Editing a nanobody against ribosomal protein uL24

The target is large ribosomal subunit protein uL24 from an unclassified Candidatus Sumerlaeota organism.

Target sequence: MASRIRKGDLVYVASGDDKGVTGRVLTVLPREGKAIVEKVNMVTKHRRARGRGQVGGMVTQEAPIHLSKLALVDPKTSQPVRIRWEIRPDGTKARLSKKSGATI

Starting nanobody, numbered sequentially rather than by an antibody scheme: QVQLVESGGGLVQPGGSLRLSCVDSRSLLSKNTLNWYRQAPGKERELVAALYYTIPPKYADSVKGRFTISRDNAKNTVYLQMRDLKPEDTAVYYCNLLLLPEGGSTPWGQGTQVTVSS

Every structure and binding effect here is a computed prediction, plausible but never measured.

1. Problem: In the starting binder, our first baseline, Asn35 in the CDR1 loop hydrogen bonds to the backbone and side chain of target Ser78. Tyr52 in CDR2 also bonds to Ser78 and rests against target Leu10 and Thr22. Is a variant with p.Asn35Ser and p.Tyr52Val predicted to hold on more tightly? Solution: Seemingly not; its grip loosens sharply, and no reliable bound arrangement emerges. Both new side chains are shorter and may fall short of Ser78.

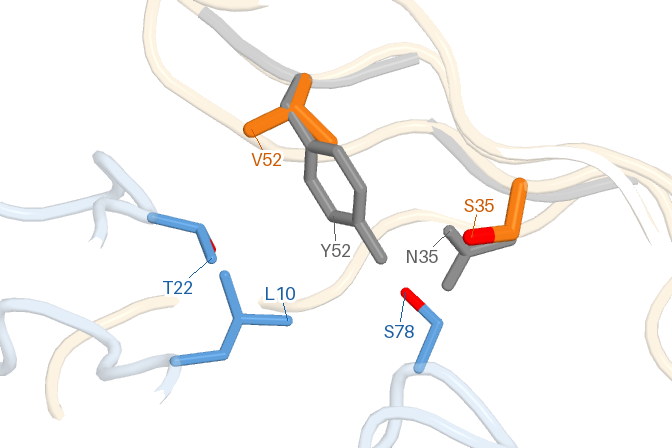
Replacements p.Asn35Ser and p.Tyr52Val overlaid on the baseline pose near target Leu10, Thr22 and Ser78, with old side chains gray, new ones orange and target residues blue. Throughout, dashed lines are the polar contacts of just the one model drawn; only those that persist from model to model count as bonds in the text.

2. Problem: Binder Ile55 and Lys58 in CDR2 touch target Arg24 and Pro75, respectively, while Leu99 in CDR3 meets target Pro80. Do p.Ile55Leu, p.Lys58Asn and p.Leu99Asn outperform the baseline in predicted binding? Solution: Yes, and all three enter the baseline. Leu55 lies against target Gly23, Asn58 hydrogen bonds to the Pro75 backbone, and Asn99 bonds to target Gln79. The amides may help by adding polar contacts, though no replacement can be credited alone.

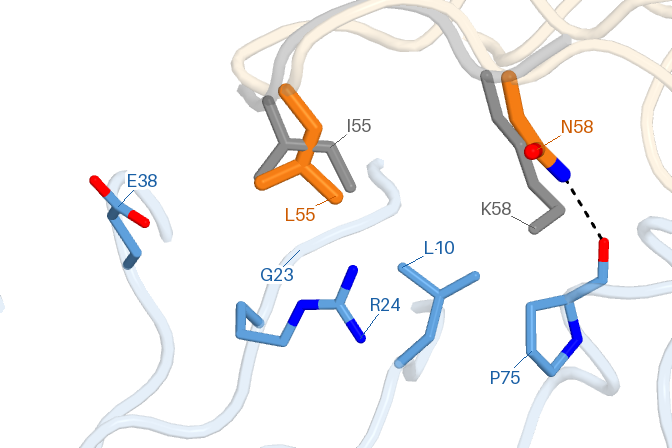
Replacements p.Ile55Leu and p.Lys58Asn near target Gly23, Arg24 and Pro75.

3. Problem: Binder Ala50 in CDR2 grazes target Ser78, and Leu100 in CDR3 leans on target Tyr12. Is predicted binding lost with p.Ala50Leu and p.Leu100Gly? Solution: Yes, it declines steeply, leaving the binder's placement uncertain. Leucine may crowd Ser78, while glycine gives up a hydrophobic contact and could make the loop floppier.

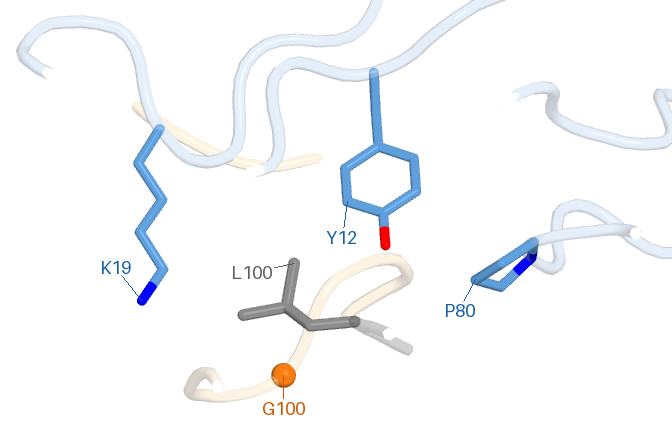
Replacement p.Leu100Gly overlaid on the baseline pose near target Tyr12, Lys19 and Pro80.

4. Problem: Binder Lys31 in CDR1 forms a salt bridge with target Asp18 and touches Val21, while Thr54 in CDR2 meets target Lys39. Could p.Lys31Thr and p.Thr54Asp cost the binder some grip? Solution: Yes, the predicted grip loosens greatly, with no convincing complex. Threonine cannot keep the salt bridge, and although aspartate might seem suited to Lys39, nearby target Glu38 could repel it.

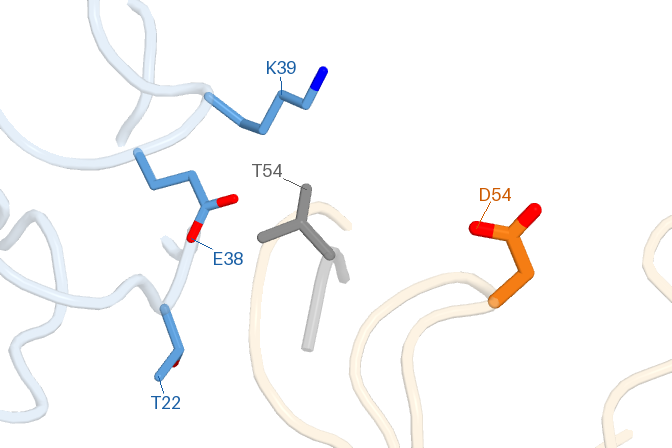
Replacement p.Thr54Asp overlaid on the baseline pose near target Glu38 and Lys39.

5. Problem: Binder Tyr53 in CDR2 touches target Val21, Thr54 touches target Lys39, and Leu100 touches target Tyr12. Is predicted binding up, down or flat after p.Tyr53Thr, p.Thr54Ser and p.Leu100Met? Solution: Flat, so the baseline stays. Thr53 and Ser54 both hydrogen bond to the backbone of target Thr22, Ser54 still reaches Lys39, and Met100 keeps Tyr12. However, binder Lys31 loses target Asp18 and Val21, so gains and losses may cancel.

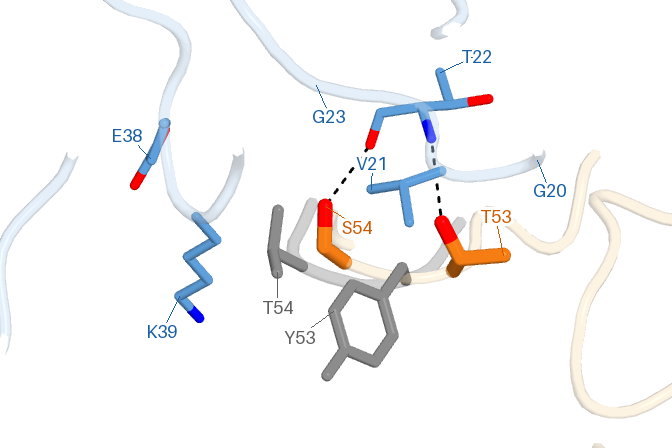
Replacements p.Tyr53Thr and p.Thr54Ser near target Val21, Thr22 and Lys39.

6. Problem: In CDR1, binder Asn32 brushes target Lys19 and Gly20, and Thr33 hydrogen bonds to target Thr22. Pro101 in CDR3 contacts target Tyr12 and Ala14. Would dropping the variant with p.Asn32Thr, p.Thr33Pro and p.Pro101Val mean missing a better binder? Solution: No, drop it; predicted binding falls heavily, and no trustworthy pose is found. Proline lacks threonine's hydroxyl, and adding one proline while removing another may reshape both loops.

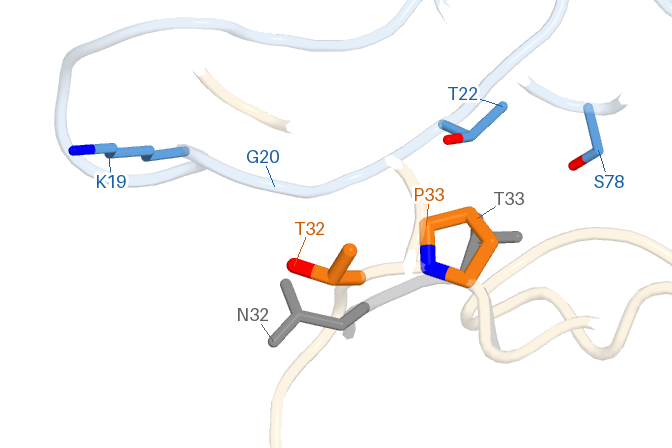
Replacements p.Asn32Thr and p.Thr33Pro near target Lys19, Gly20 and Thr22.

7. Problem: Binder Lys31 pairs with target Asp18 and touches Val21, while Asn58 bonds to the backbone of target Pro75. Should a variant with p.Lys31Asn and p.Asn58Ser hold on more tightly? Solution: Seemingly not; its predicted grip is far looser and its position unresolved. Losing lysine's charge and reach may contribute, although trial 5 shows that losing this salt bridge need not be decisive.

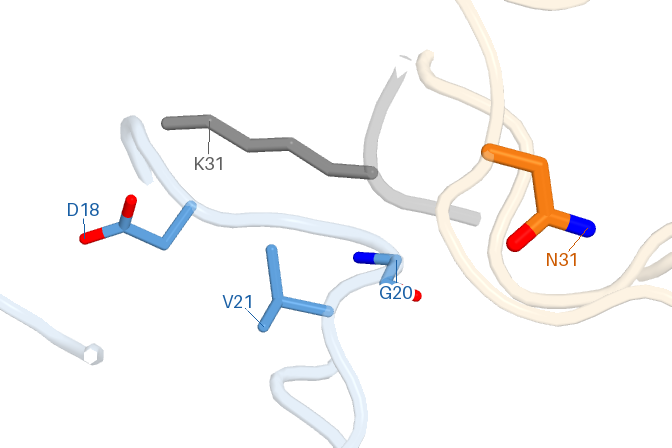
Replacement p.Lys31Asn overlaid on the baseline pose near target Asp18 and Val21.

8. Problem: Binder Asn32 skims target Lys19 and Gly20, and Thr33 bonds to target Thr22. Do p.Asn32Asp and p.Thr33Ile beat the baseline in predicted binding? Solution: No, they underperform. Asp32 finds no lasting partner, and Ile33 only grazes target Thr22 and Ser78. Binder Leu100 and Pro101 gain contacts with target Pro80 and Lys19, but the Lys31 salt bridge, Asn35's bond to the Ser78 backbone and Tyr52's contact with Thr22 disappear. Thr33's hydroxyl may help seat its neighbors.

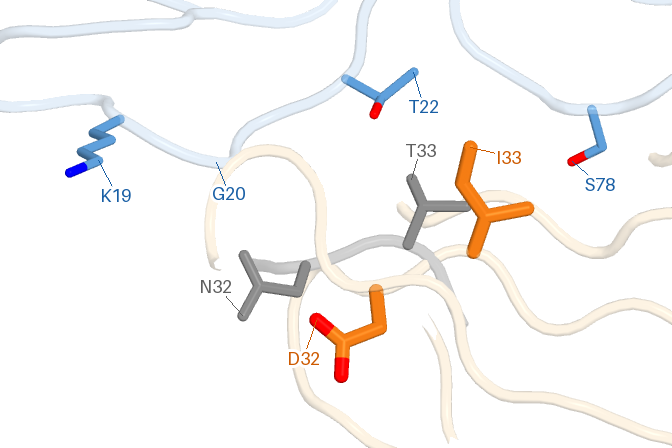
Replacements p.Asn32Asp and p.Thr33Ile near target Lys19, Thr22 and Ser78.

9. Problem: Binder Asn35 bonds to target Ser78, while Leu98 in CDR3 nestles among target Tyr12, Val73, Ser78 and Pro80. Is predicted binding lost with p.Asn35Phe and p.Leu98Tyr? Solution: Yes, it declines severely, and the binder cannot be placed reliably. Phenylalanine cannot supply asparagine's hydrogen bonds, and two aromatic rings probably overcrowd the area around Ser78.

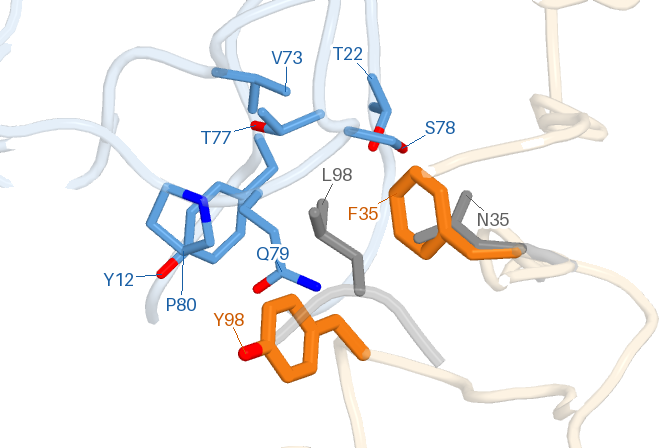
Replacements p.Asn35Phe and p.Leu98Tyr overlaid on the baseline pose near target Tyr12, Val73, Ser78 and Pro80.

10. Problem: Binder Thr54 rests against target Lys39, and Asn58 bonds to the backbone of target Pro75. Could p.Thr54Val and p.Asn58Asp cost some grip? Solution: No, the predicted grip tightens, and both join the baseline. Val54 touches target Val21 as well as Lys39, while Asp58 has no stable contact. Binder Lys31 gains a bond to the backbone of target Asp17, and Tyr52 leaves target Leu10. Valine, threonine's nonpolar look-alike, may suit Val21 and the hydrocarbon stem of Lys39, but the replacements are not tested separately.

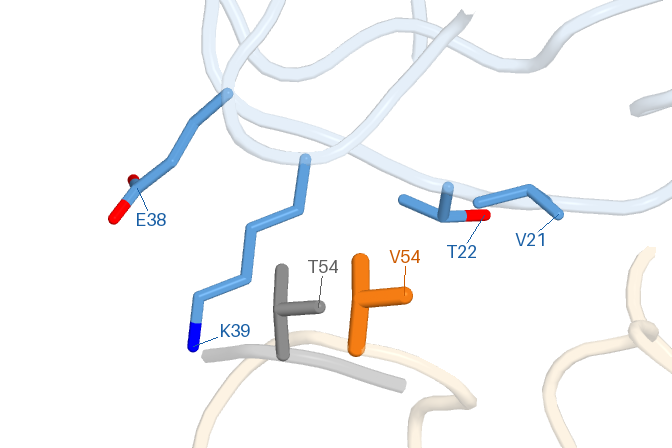
Replacement p.Thr54Val near target Val21 and Lys39.

11. Problem: In the current baseline, binder Tyr52 lies against target Thr22, and Asn99 against target Pro80. Is predicted binding up, down or flat after p.Tyr52Phe and p.Asn99Val? Solution: Up, and both are carried forward. Phe52 keeps Thr22, Val99 meets target Tyr12, and binder Leu98 trades target Gln79 for Ser78. Neither old side chain was still hydrogen bonding to the target, so shedding their polar groups may make this surface easier to bury.

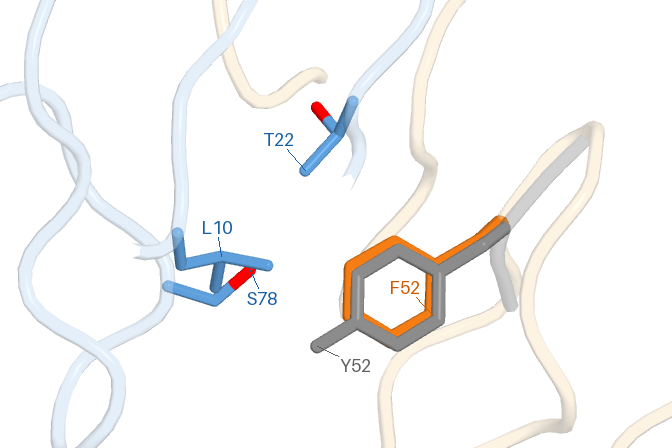
Replacement p.Tyr52Phe near target Leu10, Thr22 and Ser78.

12. Problem: Neither binder Leu34 in CDR1 nor Ser105 in CDR3 touches the target consistently. Would discarding the variant with p.Leu34Pro and p.Ser105Glu mean missing a better binder? Solution: No; predicted binding is much weaker, with no dependable docking arrangement. Direct contacts do not explain this. Proline may distort the backbone between binder Thr33 and Asn35, which both hydrogen bond to the target.

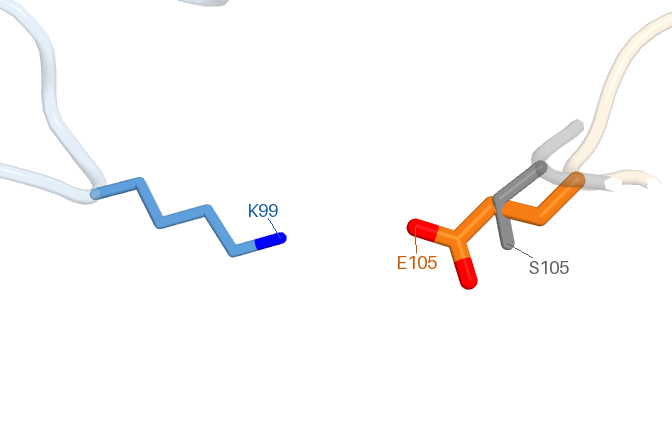
Replacement p.Ser105Glu overlaid on the baseline pose near target Lys99.

13. Problem: Binder Ala50 grazes target Ser78, Leu98 sits among target Tyr12, Val73, Ser78 and Pro80, and Val99 touches Tyr12. Should a variant with p.Ala50Asn, p.Leu98Phe and p.Val99Ile hold on more tightly? Solution: Seemingly not; its predicted grip loosens greatly. Asn50 gains a hydrogen bond to Ser78, and Phe98 contacts target Val73, Ser78, Gln79 and Pro80. Yet neither Phe98 nor Ile99 retains Tyr12, a loss that may outweigh the new bond.

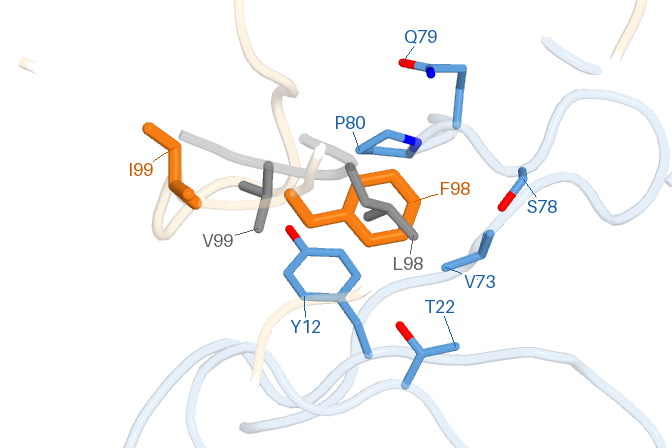
Replacements p.Leu98Phe and p.Val99Ile near target Tyr12, Val73 and Pro80.

14. Problem: Binder Tyr53 now only brushes target Val21, while Leu98 occupies the patch around target Tyr12 and Val73. Do p.Tyr53Asp and p.Leu98Val outperform the baseline in predicted binding? Solution: No, they underperform by a wide margin, and no credible complex forms. Valine may be too short to span the patch, and aspartate puts a charge near nonpolar Val21.

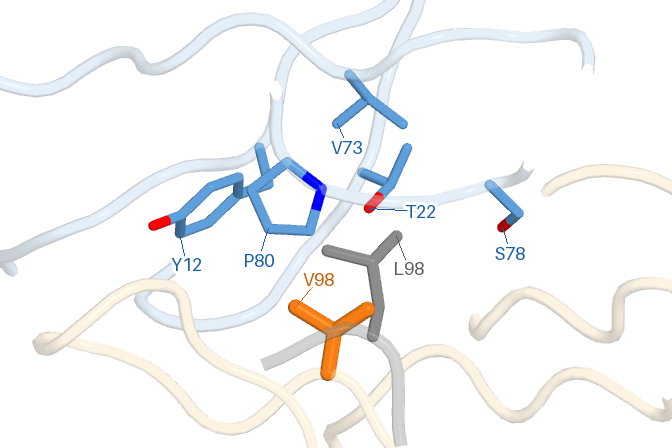
Replacement p.Leu98Val overlaid on the baseline pose near target Tyr12, Val73 and Pro80.

15. Problem: Binder Leu98 and Val99 both touch target Tyr12, with Leu98 also reaching Val73, Ser78 and Pro80. Is predicted binding lost with p.Leu98Ile and p.Val99Met? Solution: Yes, it declines markedly. The binder shifts: Ile98 meets target Val59, Met99 has no persistent partner, and Lys31 loses its salt bridge to target Asp18. Isoleucine matches leucine in size but branches nearer the backbone, so shape may matter here, though methionine could share the blame.

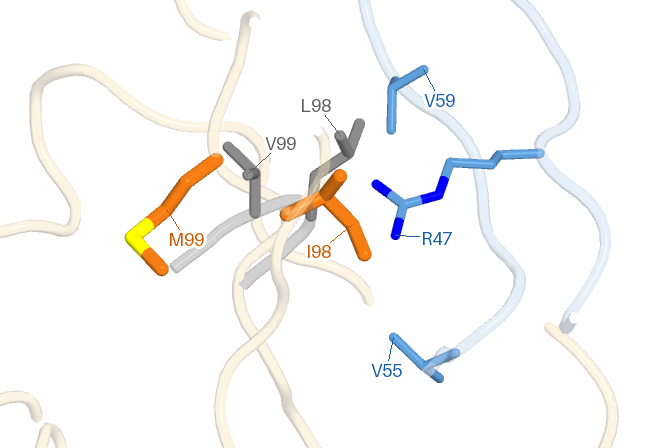
Replacements p.Leu98Ile and p.Val99Met, with the old binder overlaid on the new pose, near target Arg47, Val55 and Val59.

16. Problem: Binder Asn35 bonds to the backbone and side chain of target Ser78, and Pro101 lightly touches target Lys19. Could p.Asn35Asp and p.Pro101Phe cost some grip? Solution: Yes, the predicted grip loosens drastically, and the pose is uncertain. Aspartate keeps asparagine's shape but cannot normally donate a hydrogen bond, which Ser78 may require. Removing proline could also unsettle CDR3.

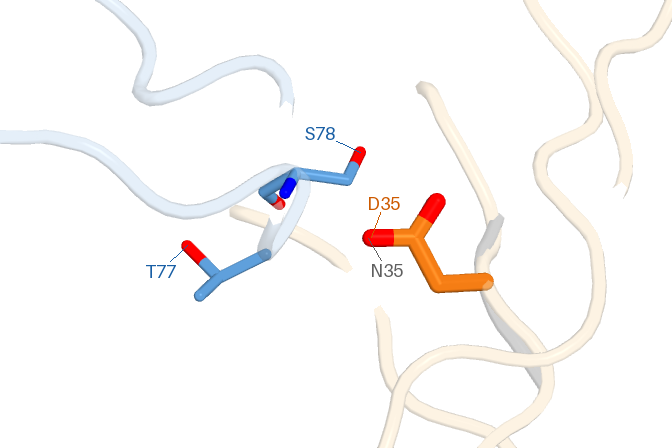
Replacement p.Asn35Asp overlaid on the baseline pose near target Thr77 and Ser78.

17. Problem: Binder Lys31 engages target Asp17, Asp18 and Val21, Phe52 covers target Thr22, and Val54 meets target Val21 and Lys39. Is predicted binding up, down or flat after p.Lys31Ser, p.Phe52Ser and p.Val54Phe? Solution: Far down, without a believable bound structure. The serines remove a charge and a broad ring, while phenylalanine may be too bulky for position 54.

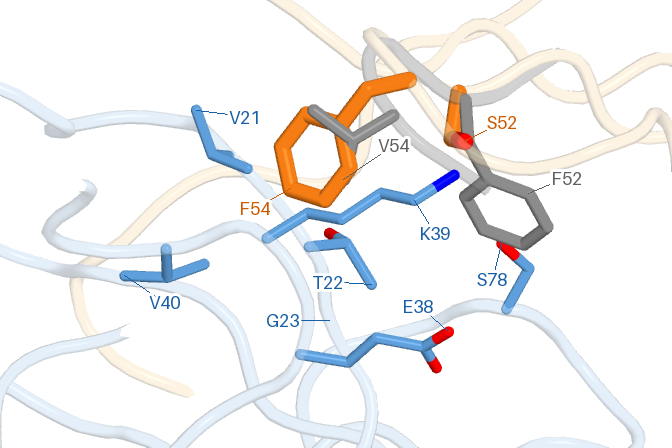
Replacements p.Phe52Ser and p.Val54Phe overlaid on the baseline pose near target Val21, Thr22 and Lys39.

18. Problem: Binder Asn35 hydrogen bonds to target Ser78, and Val54 lies against target Val21 and Lys39. Would dropping the variant with p.Asn35Leu and p.Val54His mean missing a better binder? Solution: No, drop it; predicted binding is far weaker and the placement doubtful. Leucine is close to asparagine in size but lacks its amide, and histidine's ring may crowd a spot that accommodates serine, threonine and valine.

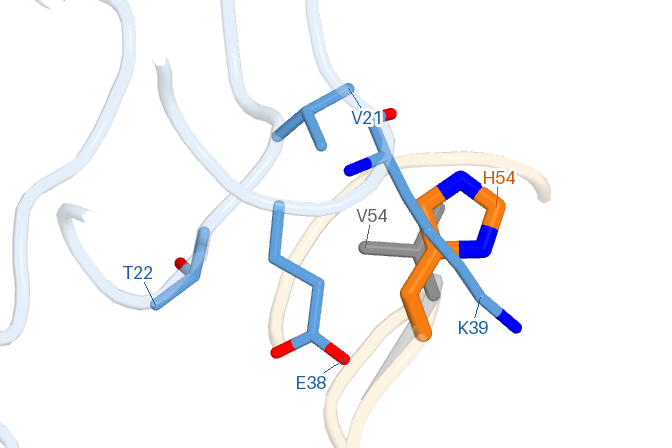
Replacement p.Val54His near target Val21, Glu38 and Lys39.

The best design overall comes from trial 11 and differs from the start by p.Tyr52Phe, p.Thr54Val, p.Ile55Leu, p.Lys58Asp and p.Leu99Val. It is predicted to bind far better than the starting nanobody, with moderate confidence in the modelled interface.

Final sequence: QVQLVESGGGLVQPGGSLRLSCVDSRSLLSKNTLNWYRQAPGKERELVAALFYVLPPDYADSVKGRFTISRDNAKNTVYLQMRDLKPEDTAVYYCNLLVLPEGGSTPWGQGTQVTVSS

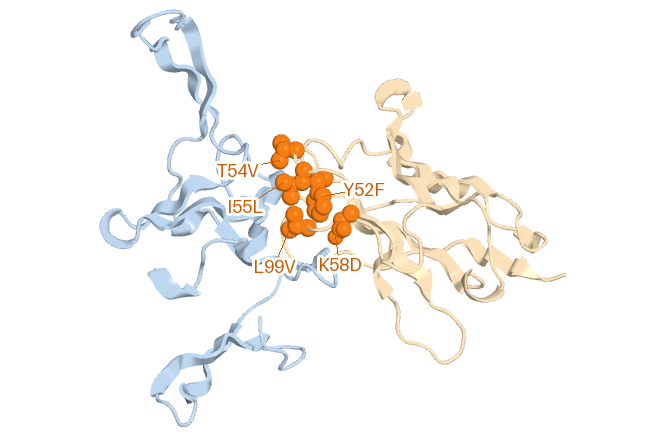
The whole final complex, with the target pale blue, the binder pale orange and side chains that differ from the start as orange spheres.

So what does this target want? Replacements always come in groups, so each preference is an inference. The predictions favor a polar core, with binder Asn35 bonding to target Ser78 and Thr33 to target Thr22. In the binder's framework, never varied here, Tyr37 bonds to target Thr77 and Gln79, while Leu47 lies along target Lys76 to Ser78. A long, positive Lys31 suits target Asp17 and Asp18.

Around that core, they favor well-fitted nonpolar side chains on the binder: leucine at 98 for target Tyr12, Val73 and Pro80, valine at 99 for Tyr12, an aromatic ring at 52 for Thr22, compact valine at 54 for Val21 and Lys39, and leucine at 55 for Gly23. Binder position 58 seems to need no direct contact.

The predictions argue against replacing binder Asn35 or Leu98, even with close relatives, and against shortening Lys31 or shrinking the ring at 52. They also disfavor larger side chains at 50, rings or negative charge at 54, proline at 33 or 34, and removing the proline at 101.